The surface this binder covers is built mostly from loops. Three stretches of the target come together there: one rich in hydrophobic and amide side chains, one dense with charged and polar residues, and a glycine-rich turn that runs into a strand carrying an exposed phenylalanine. The target is a PEP-CTERM protein-sorting domain-containing protein from Akkermansia, and the binder is a 71-residue, three-helix miniprotein. All structures and binding effects described here are computed by a prediction model; none has been measured at the bench.

Target sequence: MKSLLFISTFLLCISGVQAASTLYETQFHQTSITTGSDFLEDASVTLTTPSTALSNNLAADLLVPNLQMNGNETGWTVTFSFTATQDIVLSSLSLGFQFVNASGERHSNTDTKAGTATVTLTAGDSSATADLSFERVQADKDGTPTADIQEASFNTPVTVSAGETFTLTVNAKAPNTGGTFLGLSQLNLQGDTVPEPATASLSLLGMAALLLRRRV

Starting binder sequence: GRKVDTDKDLEYAFEDFIDDSPERQAAYNKIFAEVKKRRGEDDDDEFGIAKEALKILLKERADEFLEWLKQ

The two are predicted to dock like this:
């Protein structure tokens, strides 16, 4: 009888880290933009529409599709494909948007460039979408930030089971920006793990039931 | 006026000059399309096409651009 009390107390103590955490982050520092995390296997990245080569500008610090933004009402689409290593819930993200010139150099101060993006998380039949607006970043030669960091929270968080693949699709456009290109400077996925208390609880309850039968 | 200390600042200023006017955006887009056609449909170097189109537009609009910079 006394060992069941200790088992139940221990189970209650296990049940509860609920803080949102970073499940994935990258700042695109190299040609391999896909190094995973404790929560995600290595990602894959594709450029869709138009399908041109991804380029690496600013010493591998940006993901810049080779597509001019001006006059392009469709923009570009970058798709990240991830596989979860454990049960997770995706609740928000952040993206860094960086305008670059035709030489692949980041935009400096005083211009009024702006754009929009639609981000979509898809896992099986579940999806969540958010719209982002971004503007140029104030910068000077003295090293101020080069990207507009935008955050999105999803009204319906996306649950992904261990071993399942999900996608993040980023469609971005800035059609009023003559001679300008647009890149991503960072990606951060936020969420939580989903504890397996039901499986652990059933195993402990099963063990507890066995101990109760023994009549010590 | 606009602060222009480097060739990079001048390049950014010229892009702002284009963005500041729908007419200039349309002119740039027309030149971009002509350069792309001349290079061939399989040429996907849009950075290179954009560089050439910007140079052509700058040659056409240099006096207008210099006057715009004084504002």
């Amino acid at each position: 009888m006394k060992s069941l009390l200790f088992i139940s107390t221990f189970l209650l103590c296990i049940s509860g880290v609920q803080a949102a955490s970073t499940l994935y982050e990258t700042q695109f520092h190299q040609t391999s933009i896909t190094t995973g995390s404790d929560f995600l296997e290595d990602a894959s990245v594709t450029l869709t529409t138009p399908s041109t080569a991804l380029s690496n500008n600013l010493a591998a610090d940006l993901l810049v599709p080779n597509l001019q933004m001006n006059g392009n009402e469709t923009g570009w689409t970058v798709t990240f494909s991830f596989t979860a290593t454990q049960d997770i819930v995706l609740s928000s993200l952040s993206l860094g948007f960086q305008f670059v010139n035709a030489s692949g150099e980041r935009h400096s101060n005083t211009d009024t460039k702006a754009g929009t993006a639609t981000v979509t998380l898809t896992a099986g039949d579940s999806s969540a979408t958010a719209d982002l607006s971004f503007e140029r970043v104030q910068a000077d030669k003295d090293g101020t930030p080069t990207a507009d960091i935008q955050e999105a929270s999803f009204n319906t968080p996306v649950t992904v089971s261990a071993g399942e693949t999900f996608t993040l699709t980023v469609n971005a456009k800035a059609p009023n920006t003559g001679g300008t290109f647009l890149g991503l400077s960072q990606l951060n996925l936020q969420g939580d793990t989903v504890p397996e208390p039901a499986t652990a609880s059933l195993s402990l309850l099963g063990m507890a039931a066995l101990l109760l039968r023994r009549r010590v | 006026g606009r602060k222009v200390d480097t060739d990079k600042d001048l390049e950014y200023a010229f892009e702002d000059f284009i963005d500041d006017s729908p007419e200039r955006q349309a002119a740039y887009n027309k030149i971009f399309a002509e350069v792309k056609k001349r290079r061939g449909e399989d040429d996907d170097d849009e950075f290179g096409i954009a560089k050439e189109a910007l140079k052509i537009l700058l040659k056409e609009r240099a006096d207008e651009f210099l006057e715009w910079l004084k504002q």

In the starting model, the binder's helix 1 lies along target residues 101–113, helix 2 reaches Gln68 and Asn70, and helix 3 sits over Val64–Gln68, Ala102 and Phe181. This design is the first incumbent.

Trial 1 combines Y28I on helix 2 with F47I on helix 3. Adding both to the binder should make binding much weaker. In the incumbent, Tyr28 hydrogen-bonds to the target's Gln68 and packs against Asn70 and Gly179, while Phe47 packs among Val64, Asn66, Ala102 and Phe181. The model finds no reliable placement for the variant, so its new contacts are unknown. Isoleucine cannot supply tyrosine's hydrogen bond, which may contribute. The incumbent stands.

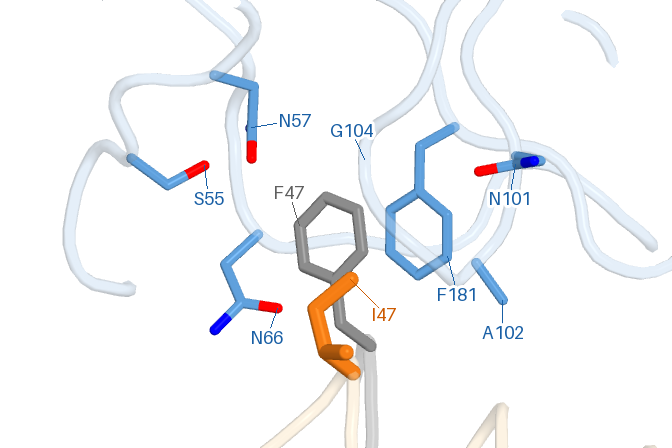
Close-up of F47I laid onto the earlier design's pose, with the old side chain gray, the new one orange and target residues, including Asn66, Ala102 and Phe181, blue. Dashes in these pictures mark polar contacts in a single prediction; the description keeps to bonds found in a majority of the models.

Trial 2 tests D16K on helix 1 with Y28H on helix 2. After these substitutions, the binder is predicted to show a large loss in affinity relative to the incumbent. Asp16 sits near the target's Asp111, a like-charge pairing that lysine might be expected to relieve. The variant has no dependable pose, however, and the known contacts don't explain the size of the loss. Neither change is kept.

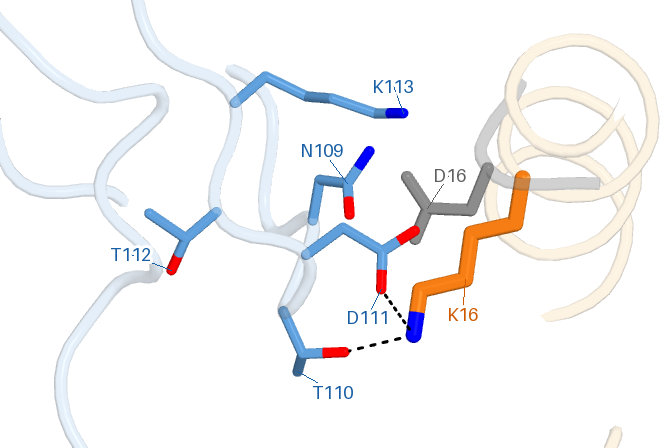
Close-up of D16K, with the target's Asp111 and Lys113 among the residues drawn.

Trial 3 brings together D16Y and F47K. Binding is evaluated in the model for the pair, which is predicted to hurt it badly. Phe47 fills a largely hydrophobic site beside Val64 and Phe181, and a charged lysine is probably costly to bury there. The variant's own interface stays unresolved, and the incumbent is unchanged.

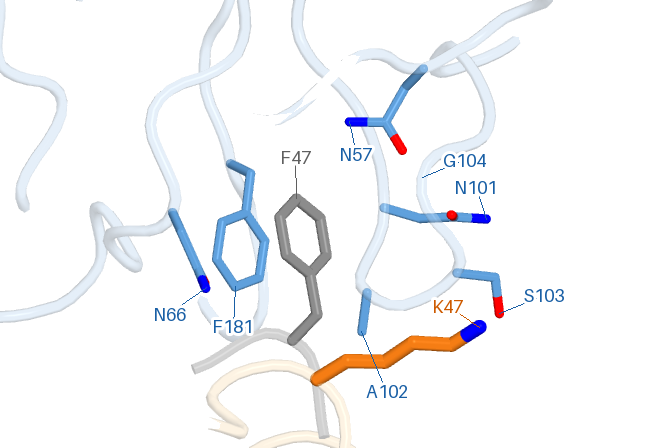
Close-up of F47K laid onto the earlier design's pose, with Asn66, Ala102 and Phe181 among the target residues drawn.

Trial 4 joins D16E to Q25L, the latter on helix 2. Adding them should make binding much weaker, by the model's estimate. Yet the contacts look respectable: Glu16 packs against the target's Thr110, Leu25 turns a marginal touch on Asn70 and Asn176 into real packing, and the binder's Glu11 gains a hydrogen bond to Ser103. Nothing in this list accounts for the loss. The incumbent stays.

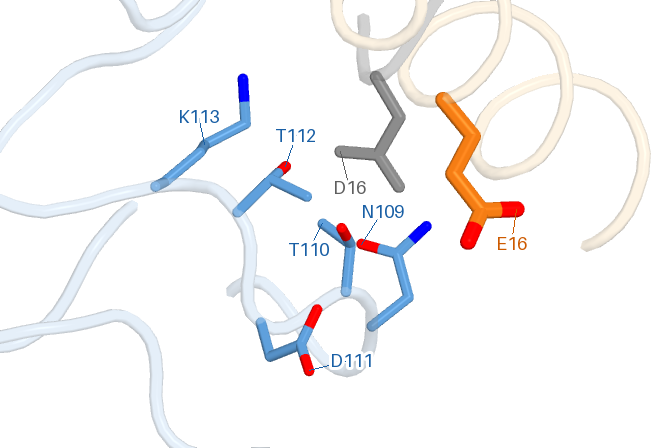
Close-up of D16E, with the target's Thr110, Asp111 and Lys113 among the residues drawn.

Trial 5 pairs D45L, in the loop before helix 3, with F47Y. After the two substitutions, the binder is expected to show a large loss in affinity against the incumbent. Residue 45 grazes the target's Asn66 either way. Tyr47 still packs on Ala102 and Phe181 and adds Leu54, but it gives up Val64 and Asn66, along with the backbone hydrogen bond to Asn66. Tyrosine's extra hydroxyl may suit this hydrophobic site poorly. The pair is dropped.

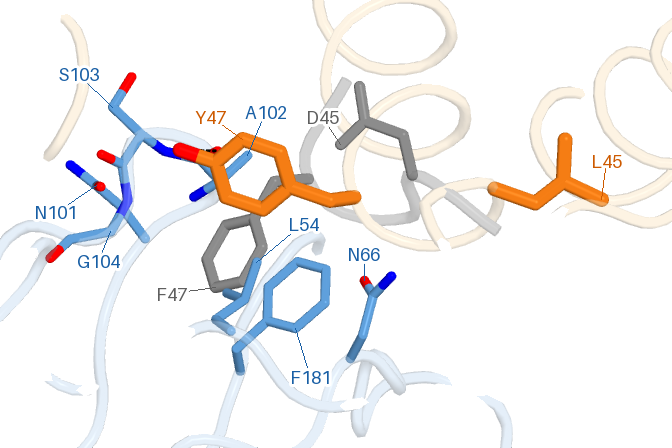
Close-up of F47Y and D45L, with the target's Leu54, Asn66, Ala102 and Phe181 among the residues drawn.

Trial 6 evaluates E15M on helix 1 together with A50W on helix 3. The pair is predicted to hurt binding severely. Glu15 hydrogen-bonds to the target's His107, which methionine cannot replace in kind, and Ala50 rests on Phe181, where tryptophan is far bulkier. Either could matter, but the variant's pose is too uncertain to show which. The incumbent carries on.

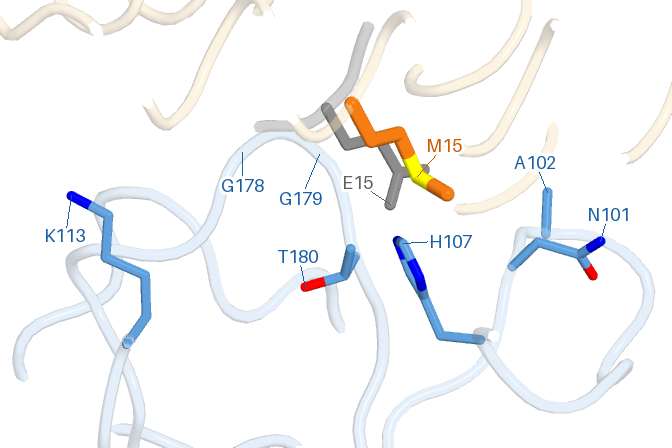
Close-up of E15M, with the target's His107, Lys113 and Gly179 among the residues drawn.

Trial 7 combines D9Y on helix 1 with E46R at the start of helix 3. Adding both should make binding much weaker, according to the model. Asp9 has no lasting contact with the target. Glu46 does considerable work: its side chain hydrogen-bonds to the backbone of Gln68 and packs on Leu67 and Phe181, while its own backbone bonds to Asn66. Arginine reverses the charge there, a plausible cause, though no trustworthy variant pose exists to confirm it. The incumbent holds.

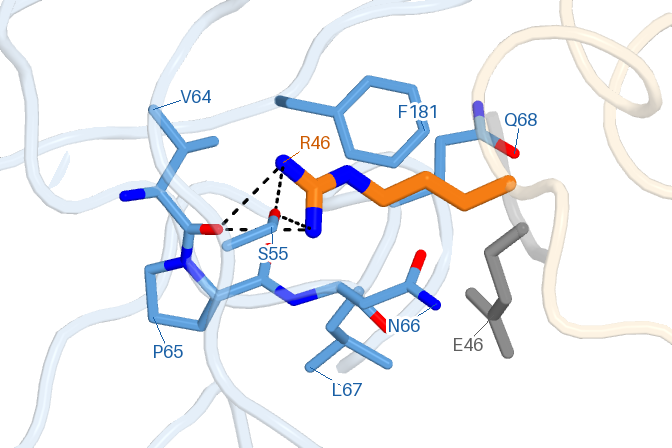
Close-up of E46R, with the target's Asn66, Leu67, Gln68 and Phe181 among the residues drawn.

Trial 8 tests Q25N with A50S. After these changes, the binder is predicted to show a large loss in affinity relative to the incumbent. Both are modest in size: Gln25 only skims the target's Asn70 and Asn176, and Ala50 packs on Phe181. Serine does put a polar group against that aromatic ring, but with the variant's placement unsettled, the result remains largely unexplained. Neither is retained.

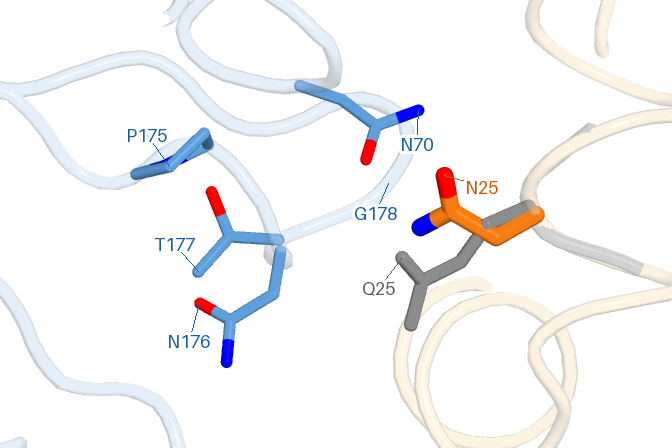
Close-up of Q25N laid onto the earlier design's pose, with the target's Asn70, Asn176 and Thr177 among the residues drawn.

Trial 9 puts E46A and F47K side by side on helix 3. Binding is evaluated for the pair, which is predicted to hurt it plainly. Ala46 keeps only a faint touch on the target's Leu67, losing the hydrogen bonds to Asn66 and Gln68. Lys47 packs on Leu58 alone. New hydrogen bonds from Glu11 to Ser103 and Asp19 to Asn109 evidently don't compensate; alanine's lack of a polar side chain probably contributes. The incumbent remains.

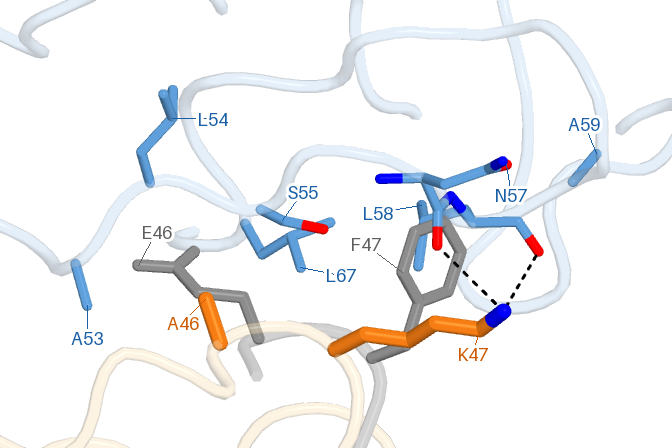
Close-up of F47K and E46A, the old binder laid onto the new pose, with the target's Leu58 and Leu67 among the residues drawn.

Trial 10 joins F32Y on helix 2 to K51D on helix 3. Adding them should make binding weaker in the model. Tyr32 still packs on the target's Gln68, but Asp51 merely brushes Ala102, where Lys51 had packed; the shorter side chain likely reaches less. Nearby, Glu46 loses its bond to the backbone of Gln68, and Phe47 gains Gly104 but loses Asn66. The pair is set aside.

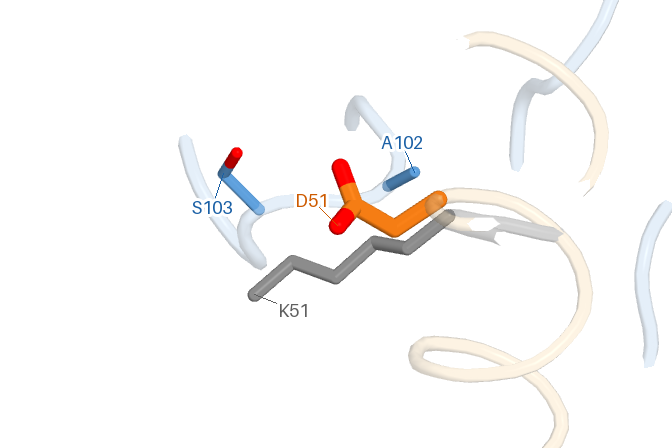
Close-up of K51D, with the target's Ala102 and Ser103 drawn.

Trial 11 pairs E11H on helix 1 with E46N on helix 3. After both substitutions, the binder is expected to show a loss in affinity relative to the incumbent. Glu11 hydrogen-bonds to the target's Asn101 despite sitting near the like-charged Glu105; His11 makes no lasting contact. Asn46 bonds to the backbone of Asn66 instead of Gln68 and no longer packs on Leu67, perhaps because it is shorter. Phe47 also lets go of Asn66. The incumbent stays.

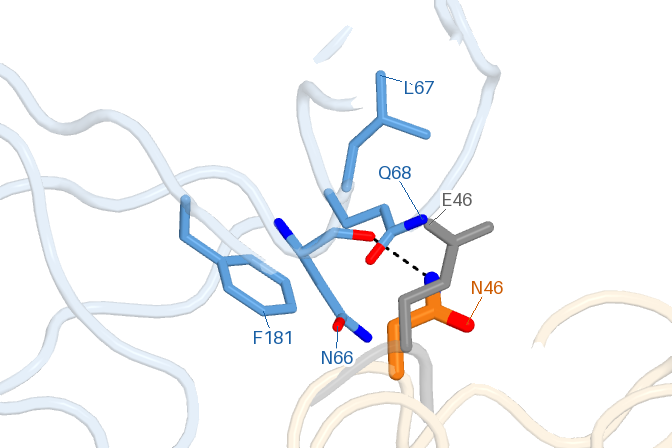
Close-up of E46N, with the target's Asn66, Leu67, Gln68 and Phe181 drawn.

Trial 12 evaluates K8A with Y12F, both on helix 1. The pair is predicted to help binding, and it becomes the new incumbent. Ala8 nearly loses touch with the target's Glu105. Phe12 gives up tyrosine's hydrogen bond to the backbone of Arg106, yet packs on Asn101, Glu105, Arg106, His107 and Ser108, a wider set than before. Glu11 also gains a hydrogen bond to Ser103. The broader aromatic packing may explain the gain, but the two changes aren't separated.

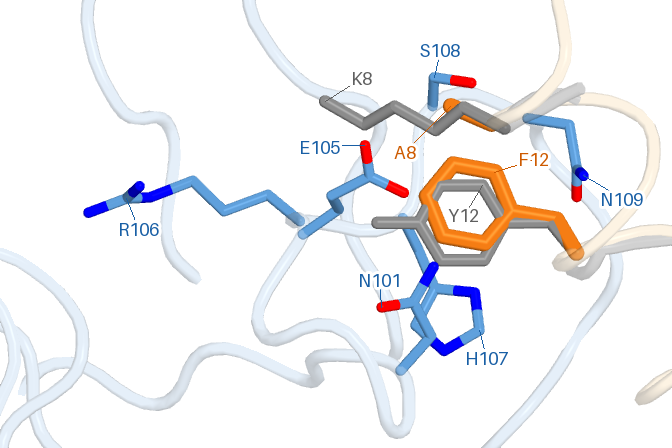
Close-up of Y12F and K8A, with the target's Asn101, Glu105, Arg106 and His107 among the residues drawn.

Trial 13, built on that design, combines F32Y with F47I. Adding them should make binding much weaker, the model suggests. Tyr32 again keeps Gln68. Ile47 holds on to the target's Asn66, Ala102 and Phe181 and gains Leu58, but loses Val64 and Val100, and Glu46 no longer packs on Phe181. Isoleucine is hydrophobic but lacks an aromatic ring, which may matter here. The incumbent survives.

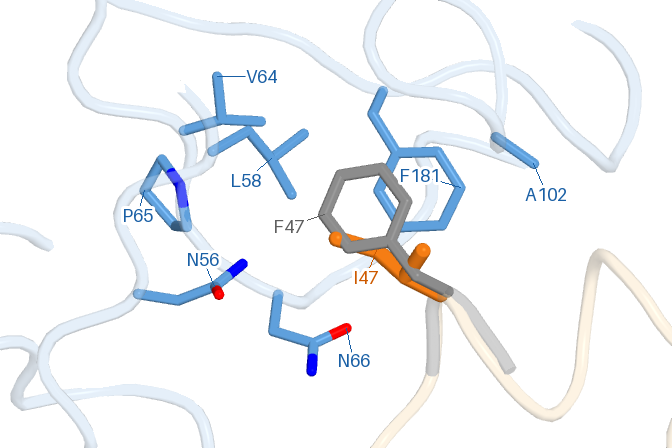
Close-up of F47I, with the target's Leu58, Val64, Asn66 and Phe181 among the residues drawn.

Trial 14 brings in Q25V on helix 2 and L54Q on helix 3. After these substitutions, the binder is predicted to show a gain in affinity over the incumbent, so both are carried forward. Val25 packs on the target's Thr177, where Gln25 had only skimmed Asn176. Gln54 hydrogen-bonds to the backbone of Gly178, a polar interaction leucine cannot make. Asp16 also forms a salt bridge with Lys113, and Asp19 bonds to Asn176. Credit belongs to the pair.

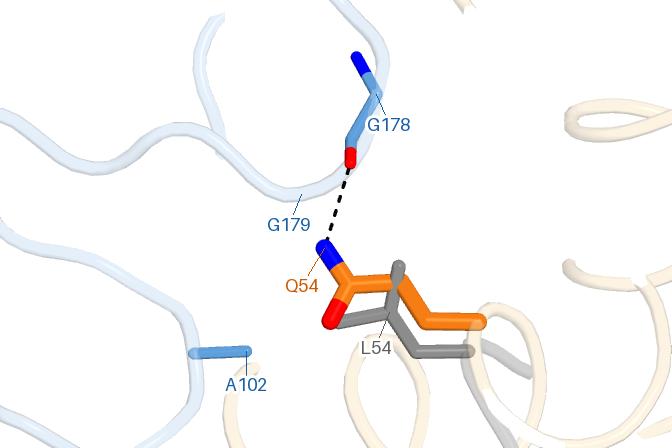
Close-up of L54Q, with the target's Ala102, Gly178 and Gly179 drawn.

Trial 15 tests F12H with Y28H on the updated design. Binding is evaluated for the pair, which is predicted to hurt it badly. His12 trades its packing on the target's Asn101, Arg106 and His107 for one hydrogen bond to Glu105. His28 keeps its bonds to Gln68 and Gly179. Glu15 loses its salt bridge with Lys113. Histidine's smaller, more polar ring is a likely handicap at position 12. The incumbent is kept.

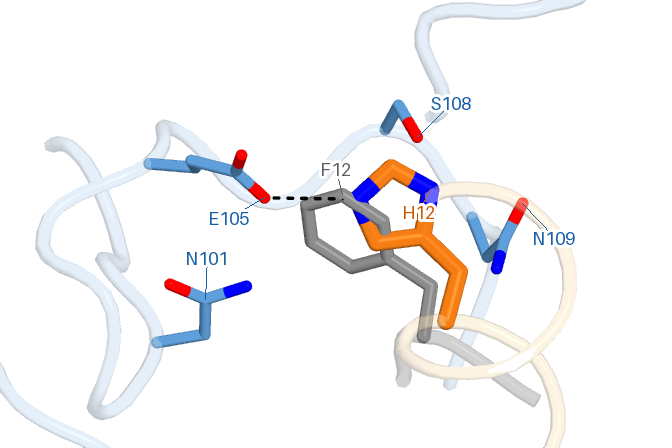
Close-up of F12H, the old binder laid onto the new pose, with the target's Asn101 and Glu105 among the residues drawn.

Trial 16 pairs D19E on helix 1 with D44S in the loop before helix 3. Adding them should make binding no different, within the model's resolution. Glu19 keeps the same charge and its bonds to the target's Asn176 and the Thr177 backbone, adding Thr180. Ser44 remains peripheral. Glu15 swaps its Lys113 salt bridge for a bond to His107. These shifts may simply balance, and with no gain the incumbent stays.

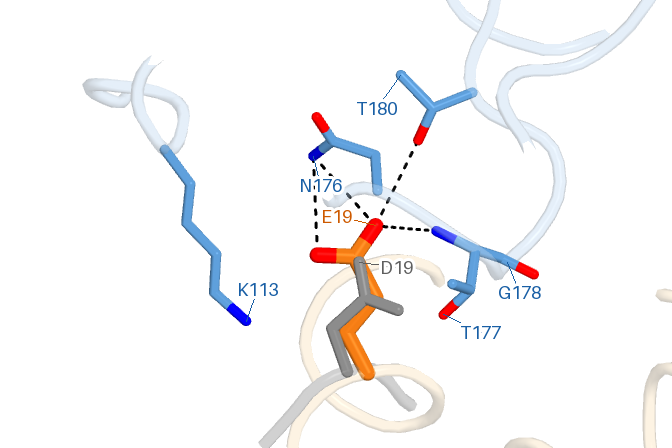
Close-up of D19E, with the target's Lys113, Asn176, Thr177 and Thr180 among the residues drawn.

Trial 17 combines A50V with Q54N on helix 3. After both, the binder is predicted to show a large loss in affinity relative to the incumbent. Val50 actually packs more widely, on the target's Gln68, Ala102, Gly179 and Phe181. Asn54, however, has no lasting contact, and the bond to Gly178 disappears, perhaps because asparagine is shorter. Glu15 also loses Lys113 and Gly179. The pair is rejected.

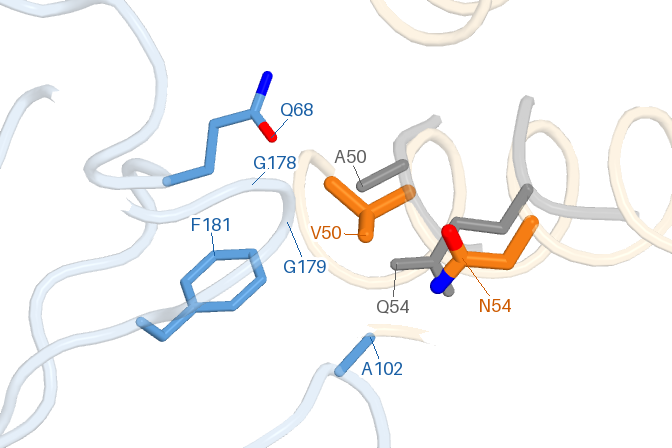
Close-up of A50V and Q54N, with the target's Gln68, Gly178, Gly179 and Phe181 among the residues drawn.

The overall best is therefore the design from trial 14, carrying K8A, Y12F, Q25V and L54Q. It is predicted to bind far better than the starting design.

Final binder sequence: GRKVDTDADLEFAFEDFIDDSPERVAAYNKIFAEVKKRRGEDDDDEFGIAKEAQKILLKERADEFLEWLKQ

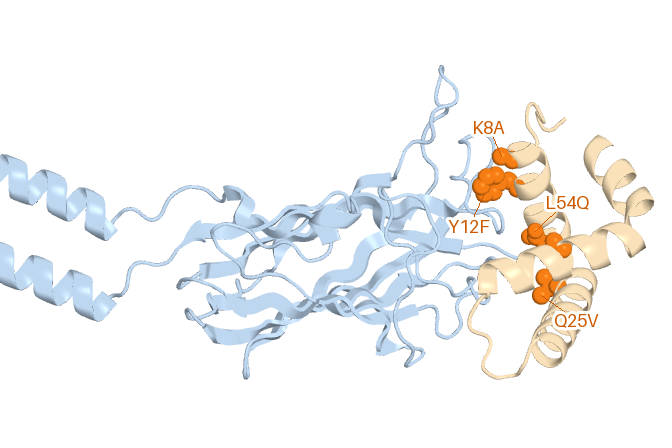
The whole final complex, with the target pale blue, the binder pale orange and the side chains that differ from the start shown as orange spheres.

What this target wants, as far as the predictions show, is an aromatic anchor on helix 3 framed by well-placed polar groups. They favor phenylalanine at 47, against Val64, Val100, Ala102 and Phe181; isoleucine, lysine and tyrosine all fare worse there, though always alongside another change. Glutamate suits 46, where its side chain reaches the backbone of Gln68, and arginine, alanine and asparagine all accompany losses. Position 50 seems to want alanine's small size, since serine, valine and tryptophan each appear in much weaker pairs.

On helix 1, the predictions favor phenylalanine over tyrosine or histidine at 12, and acids at 15 and 19 facing Lys113 and the Asn176–Thr177 stretch; aspartate and glutamate look interchangeable at 19. Aspartate at 16 is best left alone, although its contacts don't fully say why. On helix 2, tyrosine at 28 is preferred to isoleucine or histidine. Valine at 25 and glutamine at 54 work as a pair beside the glycine-rich turn, while asparagine appears only in losing pairs at either position. The main things to avoid are charge in the Phe47 site, bulk at 50 and shortened polar side chains at 46 and 54. Because every trial changes two residues at once, each of these preferences is a lead to test singly.